# Changing a minibinder against Shinella acyl-homoserine-lactone synthase

The target, acyl-homoserine-lactone synthase from Shinella: MLTTLTKNDRTCAVYEEMLRGRARIFQDRMNWDVSVHDGKEVDWYDLNADPIYIVALNGDGHVVGSLRVLPTVGPTMLAREFRTVFRKSIDVQCPTTWECTRFCVHSSLNGGAVRHFNVSAKLLSGLCELALQSGIKHIIAVYEPSMERLYRRLGWSPKCISTSWPWLRRTCCGLWDVTRDAAHALRQRASEC

The starting 63-residue binder: NIEEFEKVIVEIYDTADKETKFEETDKTYIASYIEKSKNTVALFLYTFDKNLELLSFTLKDIN

Here is the predicted structure of the unmutated complex.
Amino acid sequence: MLTTLTKNDRTCAVYEEMLRGRARIFQDRMNWDVSVHDGKEVDWYDLNADPIYIVALNGDGHVVGSLRVLPTVGPTMLAREFRTVFRKSIDVQCPTTWECTRFCVHSSLNGGAVRHFNVSAKLLSGLCELALQSGIKHIIAVYEPSMERLYRRLGWSPKCISTSWPWLRRTCCGLWDVTRDAAHALRQRASEC
Amino acid sequence: NIEEFEKVIVEIYDTADKETKFEETDKTYIASYIEKSKNTVALFLYTFDKNLELLSFTLKDIN
Repeated sequence: MLTTLTKNDRTCAVYEEMLRGRARIFQDRMNWDVSVHDGKEVDWYDLNADPIYIVALNGDGHVVGSLRVLPTVGPTMLAREFRTVFRKSIDVQCPTTWECTRFCVHSSLNGGAVRHFNVSAKLLSGLCELALQSGIKHIIAVYEPSMERLYRRLGWSPKCISTSWPWLRRTCCGLWDVTRDAAHALRQRASEC
Repeated sequence: NIEEFEKVIVEIYDTADKETKFEETDKTYIASYIEKSKNTVALFLYTFDKNLELLSFTLKDIN
């Protein structure tokens, strides 16, 4: 099950559970230098930008994954936190392009590779559908190369615009095309879960 | 040369179905195209050095 949250949902239980799941993923597993307070990972964009969240829930109503969308006409992590990560100048500011950030499948009691794929399929299907409905043509995102196989299996792969400097953790900046074909492929994969 | 640049852009960035403009300056190669939608004209602009290494990528509304 998917739900969409905005800044107006900051007091709901699902929003708080999402932030706790982000803390586990970005602080403990990936060693991101992020701000964690009271077991929740909250950053400047959650507080000061206009984020849209897509949150995946299991049958018991618990958060199993989430992602955050930022309009590229506003502040983006690509332009700020990732400004010096990539070898090349990347300037994306377009009303029809969203930045996807904080994509994560949250650890739970019953995690695994099959569950990771199924949650990812649901999240990315939801993102592509929301983007289509909103007139969005592209998604820009920073991703680890290890995720490329997942995107290929789902049928929605980015064009790689740039890669990180060799002395940094290997990351890529990707541009996804939002199309009806992509949404169809993702819906089929999500329905098989 | 510019012909090699054009081939690389088509192959790597999958621009064969775009009306891409190719330009050359003393120090760079440039590829650009636009994408129109209801209220937005998006410019895609790729700038490369003469060794075909990307220097910058721009995606912005020019409407």

The binder's fourth strand paired with target strand Ser89–Gln93, flanked by target Lys88, Cys94–Thr97, Lys137, His138 and Ile161. Every residue numbered above 63 below is the target's. All structures and effects on binding were computed, not measured.

## Thr47→Ile + Thr58→Ser

Thr47, in strand 3, had no stable target contact, while Thr58, in strand 4, grazed target Asp91. Predicted affinity increased, and this became the working design. Ile47 stayed clear of the target, but Ser58 and Lys60 now lay against Asp91. Losing a methyl group at 58 may have allowed a closer fit, although neither change was tested alone.

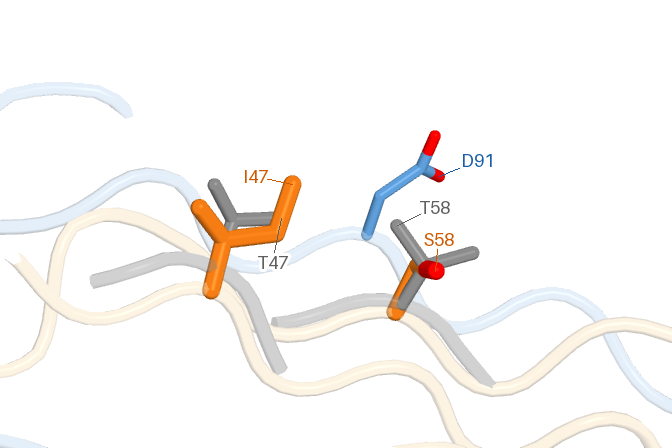
Thr58→Ser and Thr47→Ile with target Asp91; close-ups show old side chains gray, new ones orange and target residues blue. The close-ups each come from a single predicted structure, whose polar contacts are dashed; the text goes by what most predictions agree on, which may be fewer bonds.

## Glu35→Leu + Asp61→Ser

Glu35, in strand 2, touched target Lys137 and hydrogen-bonded to His138; Asp61, in strand 4, rested on Pro95. The modelled interface deteriorated sharply. Ser61 still met Pro95, whereas Leu35 only brushed His138, making the lost carboxylate at 35 the likelier cause.

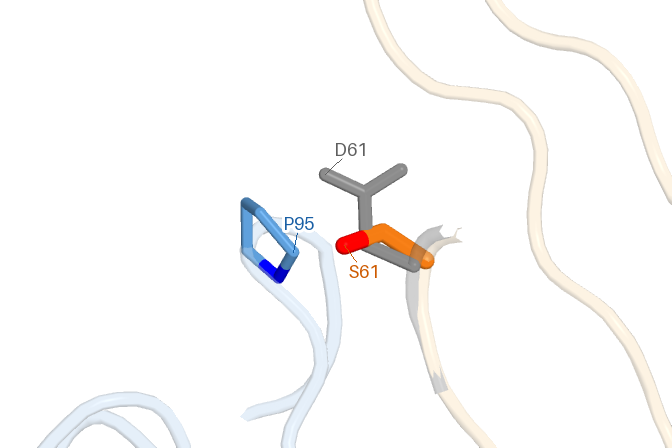
Asp61→Ser beside target Pro95.

## Tyr13→Glu + Glu53→Val

Helix residue Tyr13 leaned on target Lys159 and Ile161, while loop residue Glu53 had no lasting contact. The pair was predicted to diminish binding. Glu13 formed a salt bridge with Lys159 but left Ile161, binder Lys18 came near the like-charged Lys159, and Ser56 lost Ser89. An exposed ion pair probably could not replace the aromatic packing.

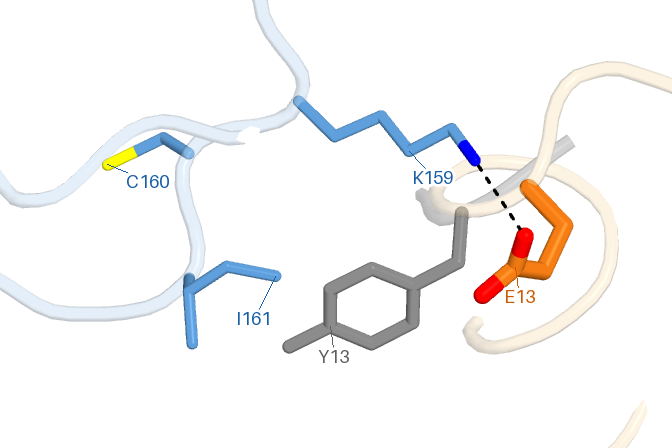
Tyr13→Glu with target Lys159, Cys160 and Ile161.

## Thr40→Ser + Lys60→Arg

Thr40, in strand 3, sat against target Pro95 and Thr96, and Lys60 formed a salt bridge with Asp91. Predicted affinity decreased. Arg60 kept the bridge, but Ser40 only skimmed the target loop, suggesting that threonine's methyl group had supplied useful packing.

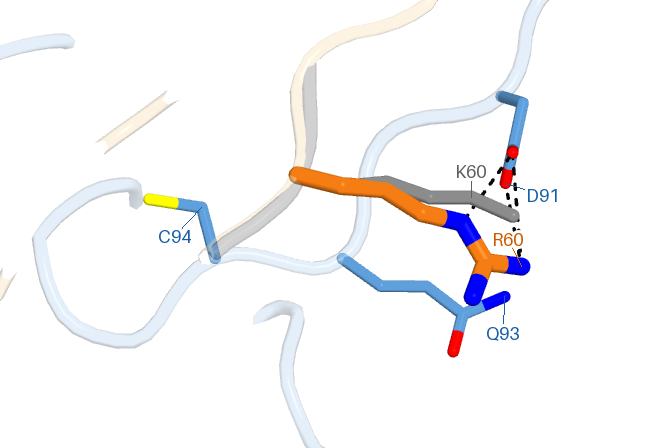
Lys60→Arg with target Asp91, Gln93 and Cys94.

## Phe57→Val + Leu59→Arg

Both residues made backbone hydrogen bonds to the target strand and touched Val92, with Phe57 also reaching Ile161 and Leu59 reaching Thr97. The mutant was predicted to be severely damaging, and no reliable binding arrangement emerged. Shrinking one hydrophobic side chain and charging the other plausibly undermined the centre of the interface.

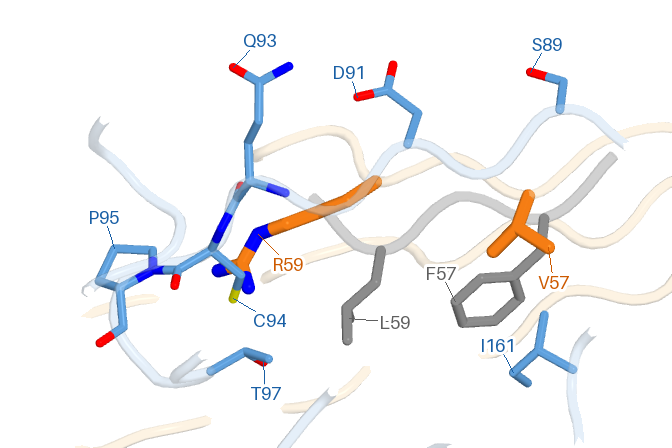
Leu59→Arg and Phe57→Val laid onto the earlier pose, with target residues including Asp91, Thr97 and Ile161.

## Leu54→Asp + Phe57→Trp

Loop residue Leu54 touched target Lys88 and Ile161; Phe57 covered Val92 and Ile161. Predicted affinity fell steeply. Asp54 found no stable partner, while Trp57 kept the strand pairing and additionally reached Ile90, Ile140 and Leu175. Tyr13 and Leu55 picked up Lys88, but Glu35 lost its packing against Lys137 and His138. The bulky indole may have shifted the binder.

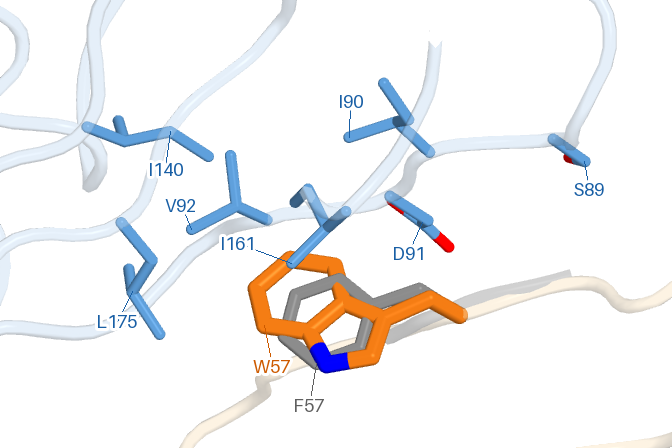
Phe57→Trp among target Ile90, Val92, Ile140, Ile161 and Leu175.

## Glu35→Ile + Phe57→Tyr

Glu35 supplied the hydrogen bond to target His138, and Phe57 the ring against Val92 and Ile161. The changes were predicted to diminish binding greatly, leaving the binder's placement uncertain. Either removing the carboxylate or putting a hydroxyl into a hydrophobic patch could have been responsible.

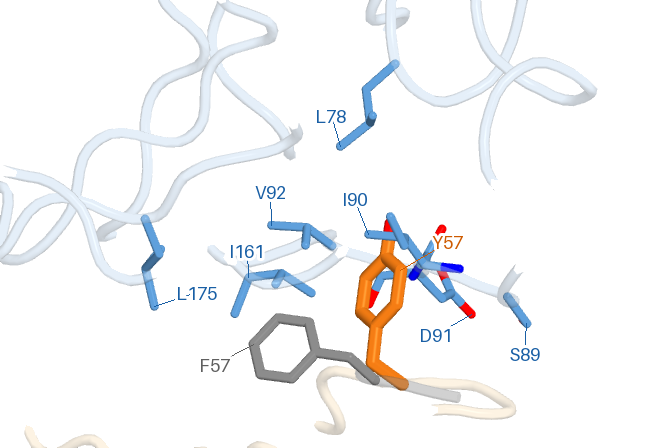
Phe57→Tyr laid onto the earlier pose, near target Leu78, Val92, Ile161 and Leu175.

## Glu35→Asp + Phe44→Met

Glu35 and strand 3 residue Phe44 both contacted target His138, with Glu35 also touching Lys137. The modelled interface deteriorated badly. Met44 reached His138 and Leu175, and Leu59 gained His138, but Asp35 scarcely met Lys137 or His138 and Ser56 lost Ser89. Aspartate kept the charge yet was probably too short; losing the ring at 44 may also have mattered.

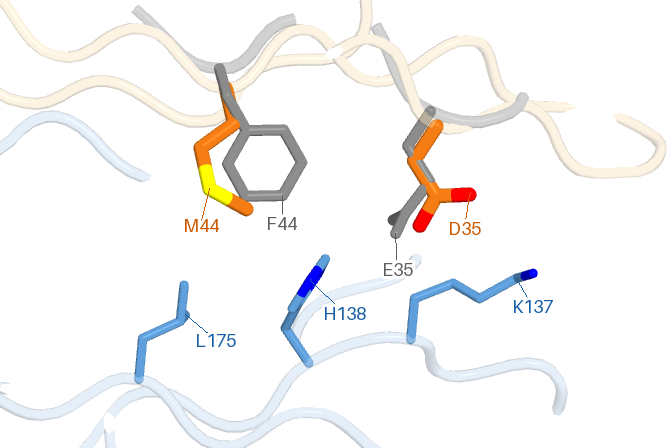
Glu35→Asp and Phe44→Met with target Lys137, His138 and Leu175.

## Ser56→Asp + Phe57→Leu

In strand 4, Ser56 lay against target Ser89, next to Phe57 on Val92 and Ile161. Predicted affinity dropped heavily, and the complex could not be modelled with confidence. Leucine may have underfilled the ring's space, and aspartate is generally a poor strand former.

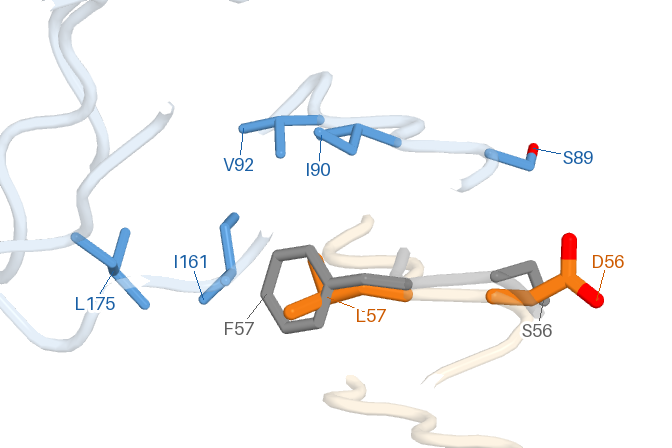
Phe57→Leu and Ser56→Asp with target Ser89, Ile90, Val92, Ile161 and Leu175.

## Ile12→Gln + Ala42→Leu

Helix residue Ile12 grazed target Lys159, and Ala42, in strand 3, grazed Cys94. This pair was predicted to be very damaging. Gln12 only brushed Cys160. Leu42 pressed against Cys94, while Glu35 lost its packing on Lys137 and His138 and Thr40 left Pro95, as though the added bulk had wedged the sheet away.

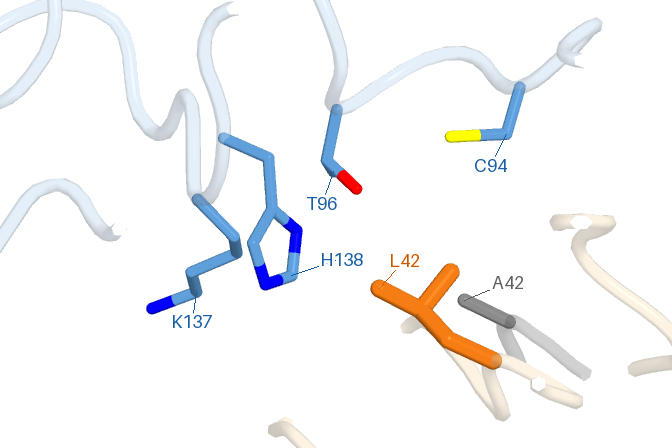
Ala42→Leu with target Cys94, Thr96, Lys137 and His138.

## Ile12→His + Lys60→Thr

Ile12 had only a glancing contact with target Lys159, whereas Lys60 held the salt bridge to Asp91. The changes were predicted to boost binding, and both entered the working design. His12 hydrogen-bonded to the Cys160 backbone, while Thr60 just skimmed Asp91 and Gln93. The salt bridge was dispensable here, perhaps offset by the new hydrogen bond or threonine's preference for strands.

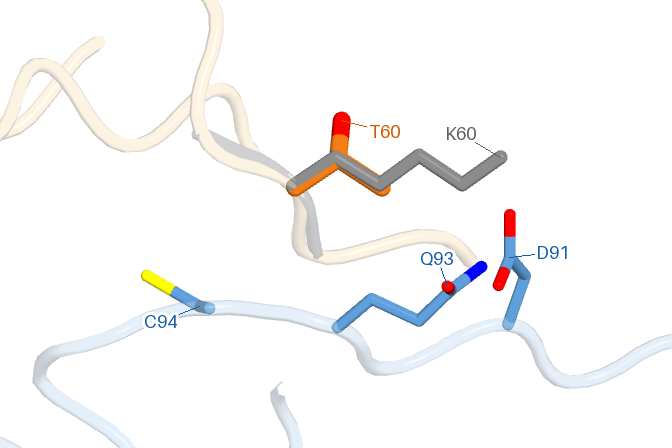
Lys60→Thr with target Asp91, Gln93 and Cys94.

## Ser32→Thr + Leu54→Asp

Ser32, in strand 2, had no persistent target contact; Leu54 rested on Lys88 and Ile161. A large decrease in affinity was predicted, with no dependable docking arrangement. That left no contacts to explain the result or assign it to either change.

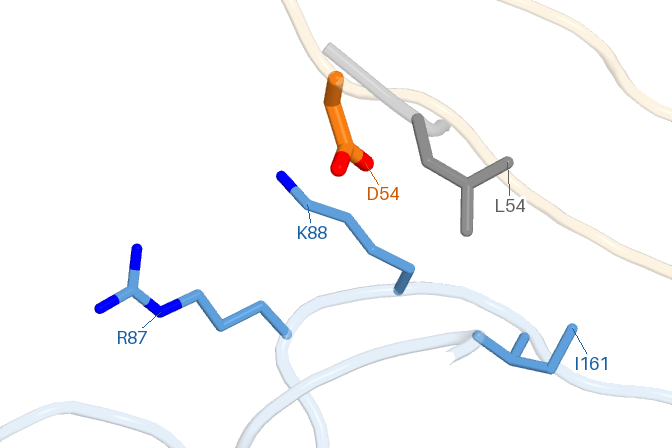
Leu54→Asp laid onto the earlier pose, with target Arg87, Lys88 and Ile161.

## Ser37→Ala + Leu54→Tyr

Ser37, in strand 2, lightly touched target Thr96 and Lys137, while Leu54 met Lys88 and Ile161. The modelled interface deteriorated markedly. Both replacements kept the same partners, so the contacts did not explain the loss.

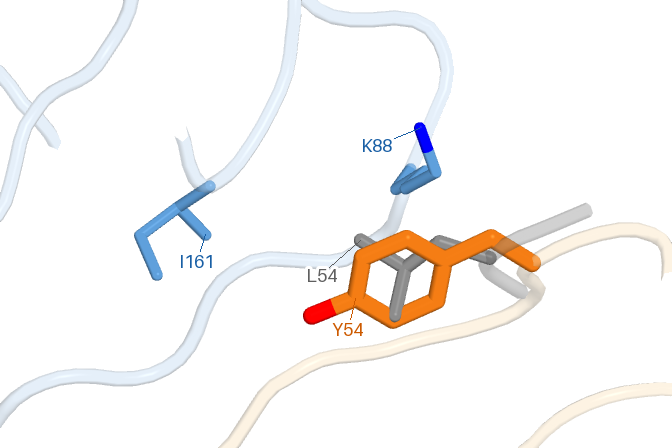
Leu54→Tyr with target Lys88 and Ile161.

## Ala42→Tyr + Ser56→Leu

These small residues lay near target Cys94 and against Ser89, respectively. The mutant was predicted to diminish binding drastically and could not be placed reliably. Crowding at 42 would fit the earlier Leu42 result, though Leu56 may have contributed.

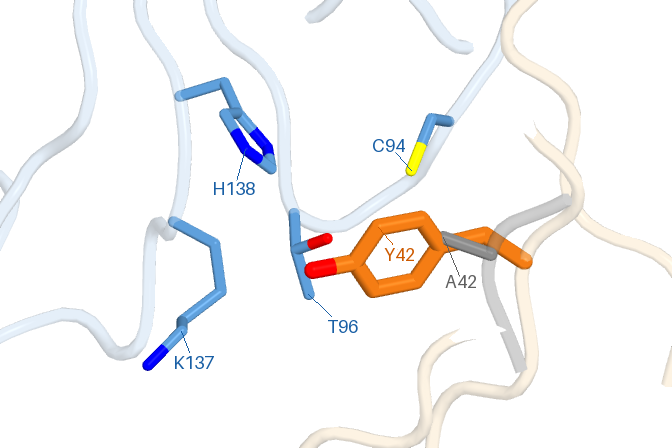
Ala42→Tyr with target Cys94, Thr96, Lys137 and His138.

## Val8→Lys + Tyr46→Phe

Neither Val8 in the helix nor Tyr46 in strand 3 made lasting target contact. The changes were predicted to be tolerated, with binding about the same, and were not kept. Both new side chains also stayed off the target, which probably explained the indifference.

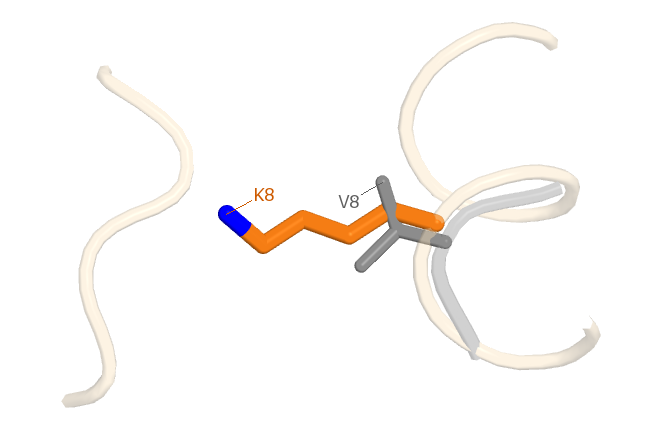
Val8→Lys, with no target residue close enough to draw.

## Leu55→Asn + Leu59→Glu

Leu55 paired through its backbone with target Ser89, and Leu59 with Asp91 and Gln93, its side chain meeting Val92, Cys94 and Thr97. Predicted affinity decreased substantially. The pairing survived and Glu59 hydrogen-bonded to Thr97, but Tyr13 lost Ile161, Glu35 lost Lys137 and Leu54 lost Lys88. A charge beside Val92 was probably costly, and asparagine may have weakened the strand.

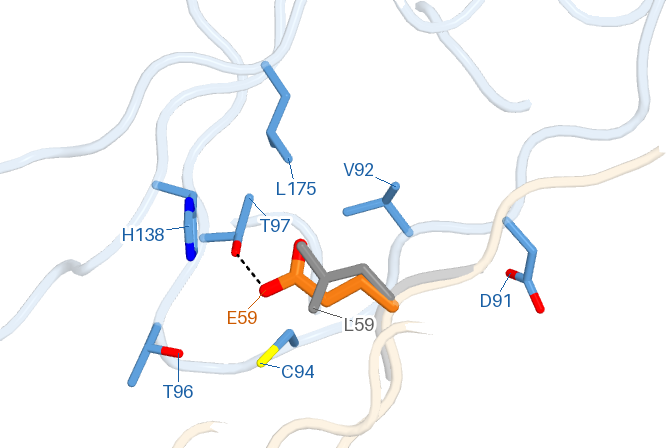
Leu59→Glu with target residues including Val92, Cys94 and Thr97.

## Glu19→Asp + Leu54→Asp

Loop residue Glu19 had no stable target contact, and Leu54 still touched Lys88 and Ile161. The pair was predicted to be advantageous and became the working design. Asp19 remained off the target, while Asp54 formed a salt bridge with Lys88, which also gained a hydrogen bond from Tyr13. These polar contacts may explain the gain, but Asp54 had fared badly alongside Trp57 or Thr32, so any benefit appeared to depend on context.

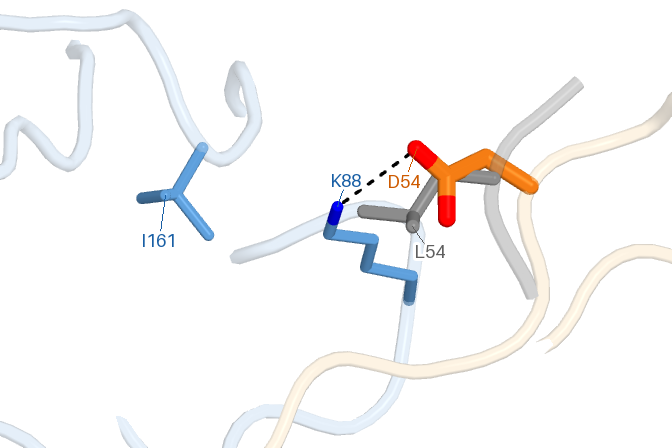
Leu54→Asp with target Lys88 and Ile161.

## Phe44→Tyr + Leu59→Met

Phe44 lay against target His138, and Leu59 against Val92 and Thr97. The modelled interface deteriorated severely. Tyr44 added a hydrogen bond to His138, and Met59 extended to Cys94, His138 and Leu175, but Glu35 lost its packing against Lys137 and His138. The longer side chains may have displaced it.

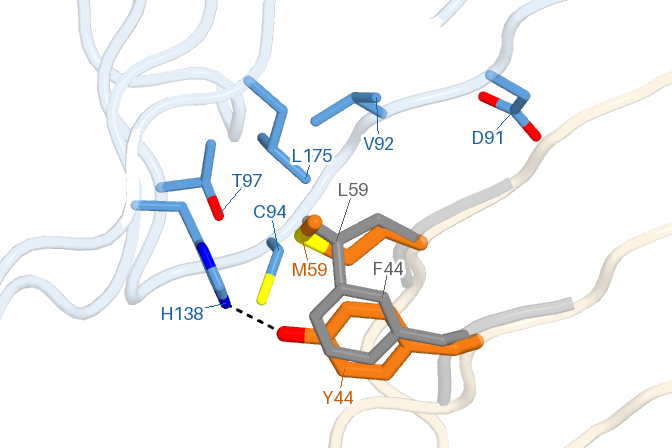
Leu59→Met and Phe44→Tyr with target residues including Val92, His138 and Leu175.

## What this target wants from a binder

The best design carried Ile12→His + Glu19→Asp + Thr47→Ile + Leu54→Asp + Thr58→Ser + Lys60→Thr. Its interface was confidently modelled, and its predicted binding was far better than at the start.

Final sequence: NIEEFEKVIVEHYDTADKDTKFEETDKTYIASYIEKSKNTVALFLYIFDKNLEDLSFSLTDIN

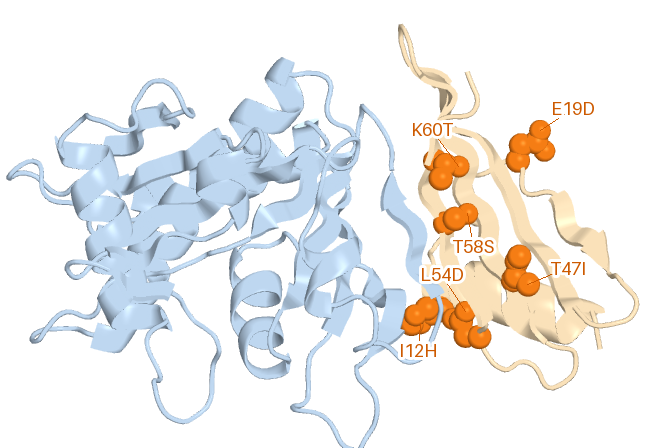
The final complex, with the target pale blue, the binder pale orange and changed side chains as orange spheres.

Since changes always came in pairs, preferences at single positions remain inferences. The predictions favor a binder strand paired with target Ser89–Gln93 through positions 55, 57, 59 and 61, with Phe57 and Leu59 covering Val92. Around that core, they favor a full-length glutamate at 35 for Lys137 and His138, Phe44 against His138, Thr40 on Pro95 and Thr96, Tyr13 on Ile161, and small residues at 42 and 56.

The predicted gains came with changes at the edges: Ser58 and Thr60 near target Asp91, His12 bonding to the Cys160 backbone and, in the right context, Asp54 pairing with Lys88. The predictions argue against charge at 59, resizing the ring at 57, and extra bulk at 42, 44 or 59, where new contacts repeatedly came with the loss of Glu35's packing.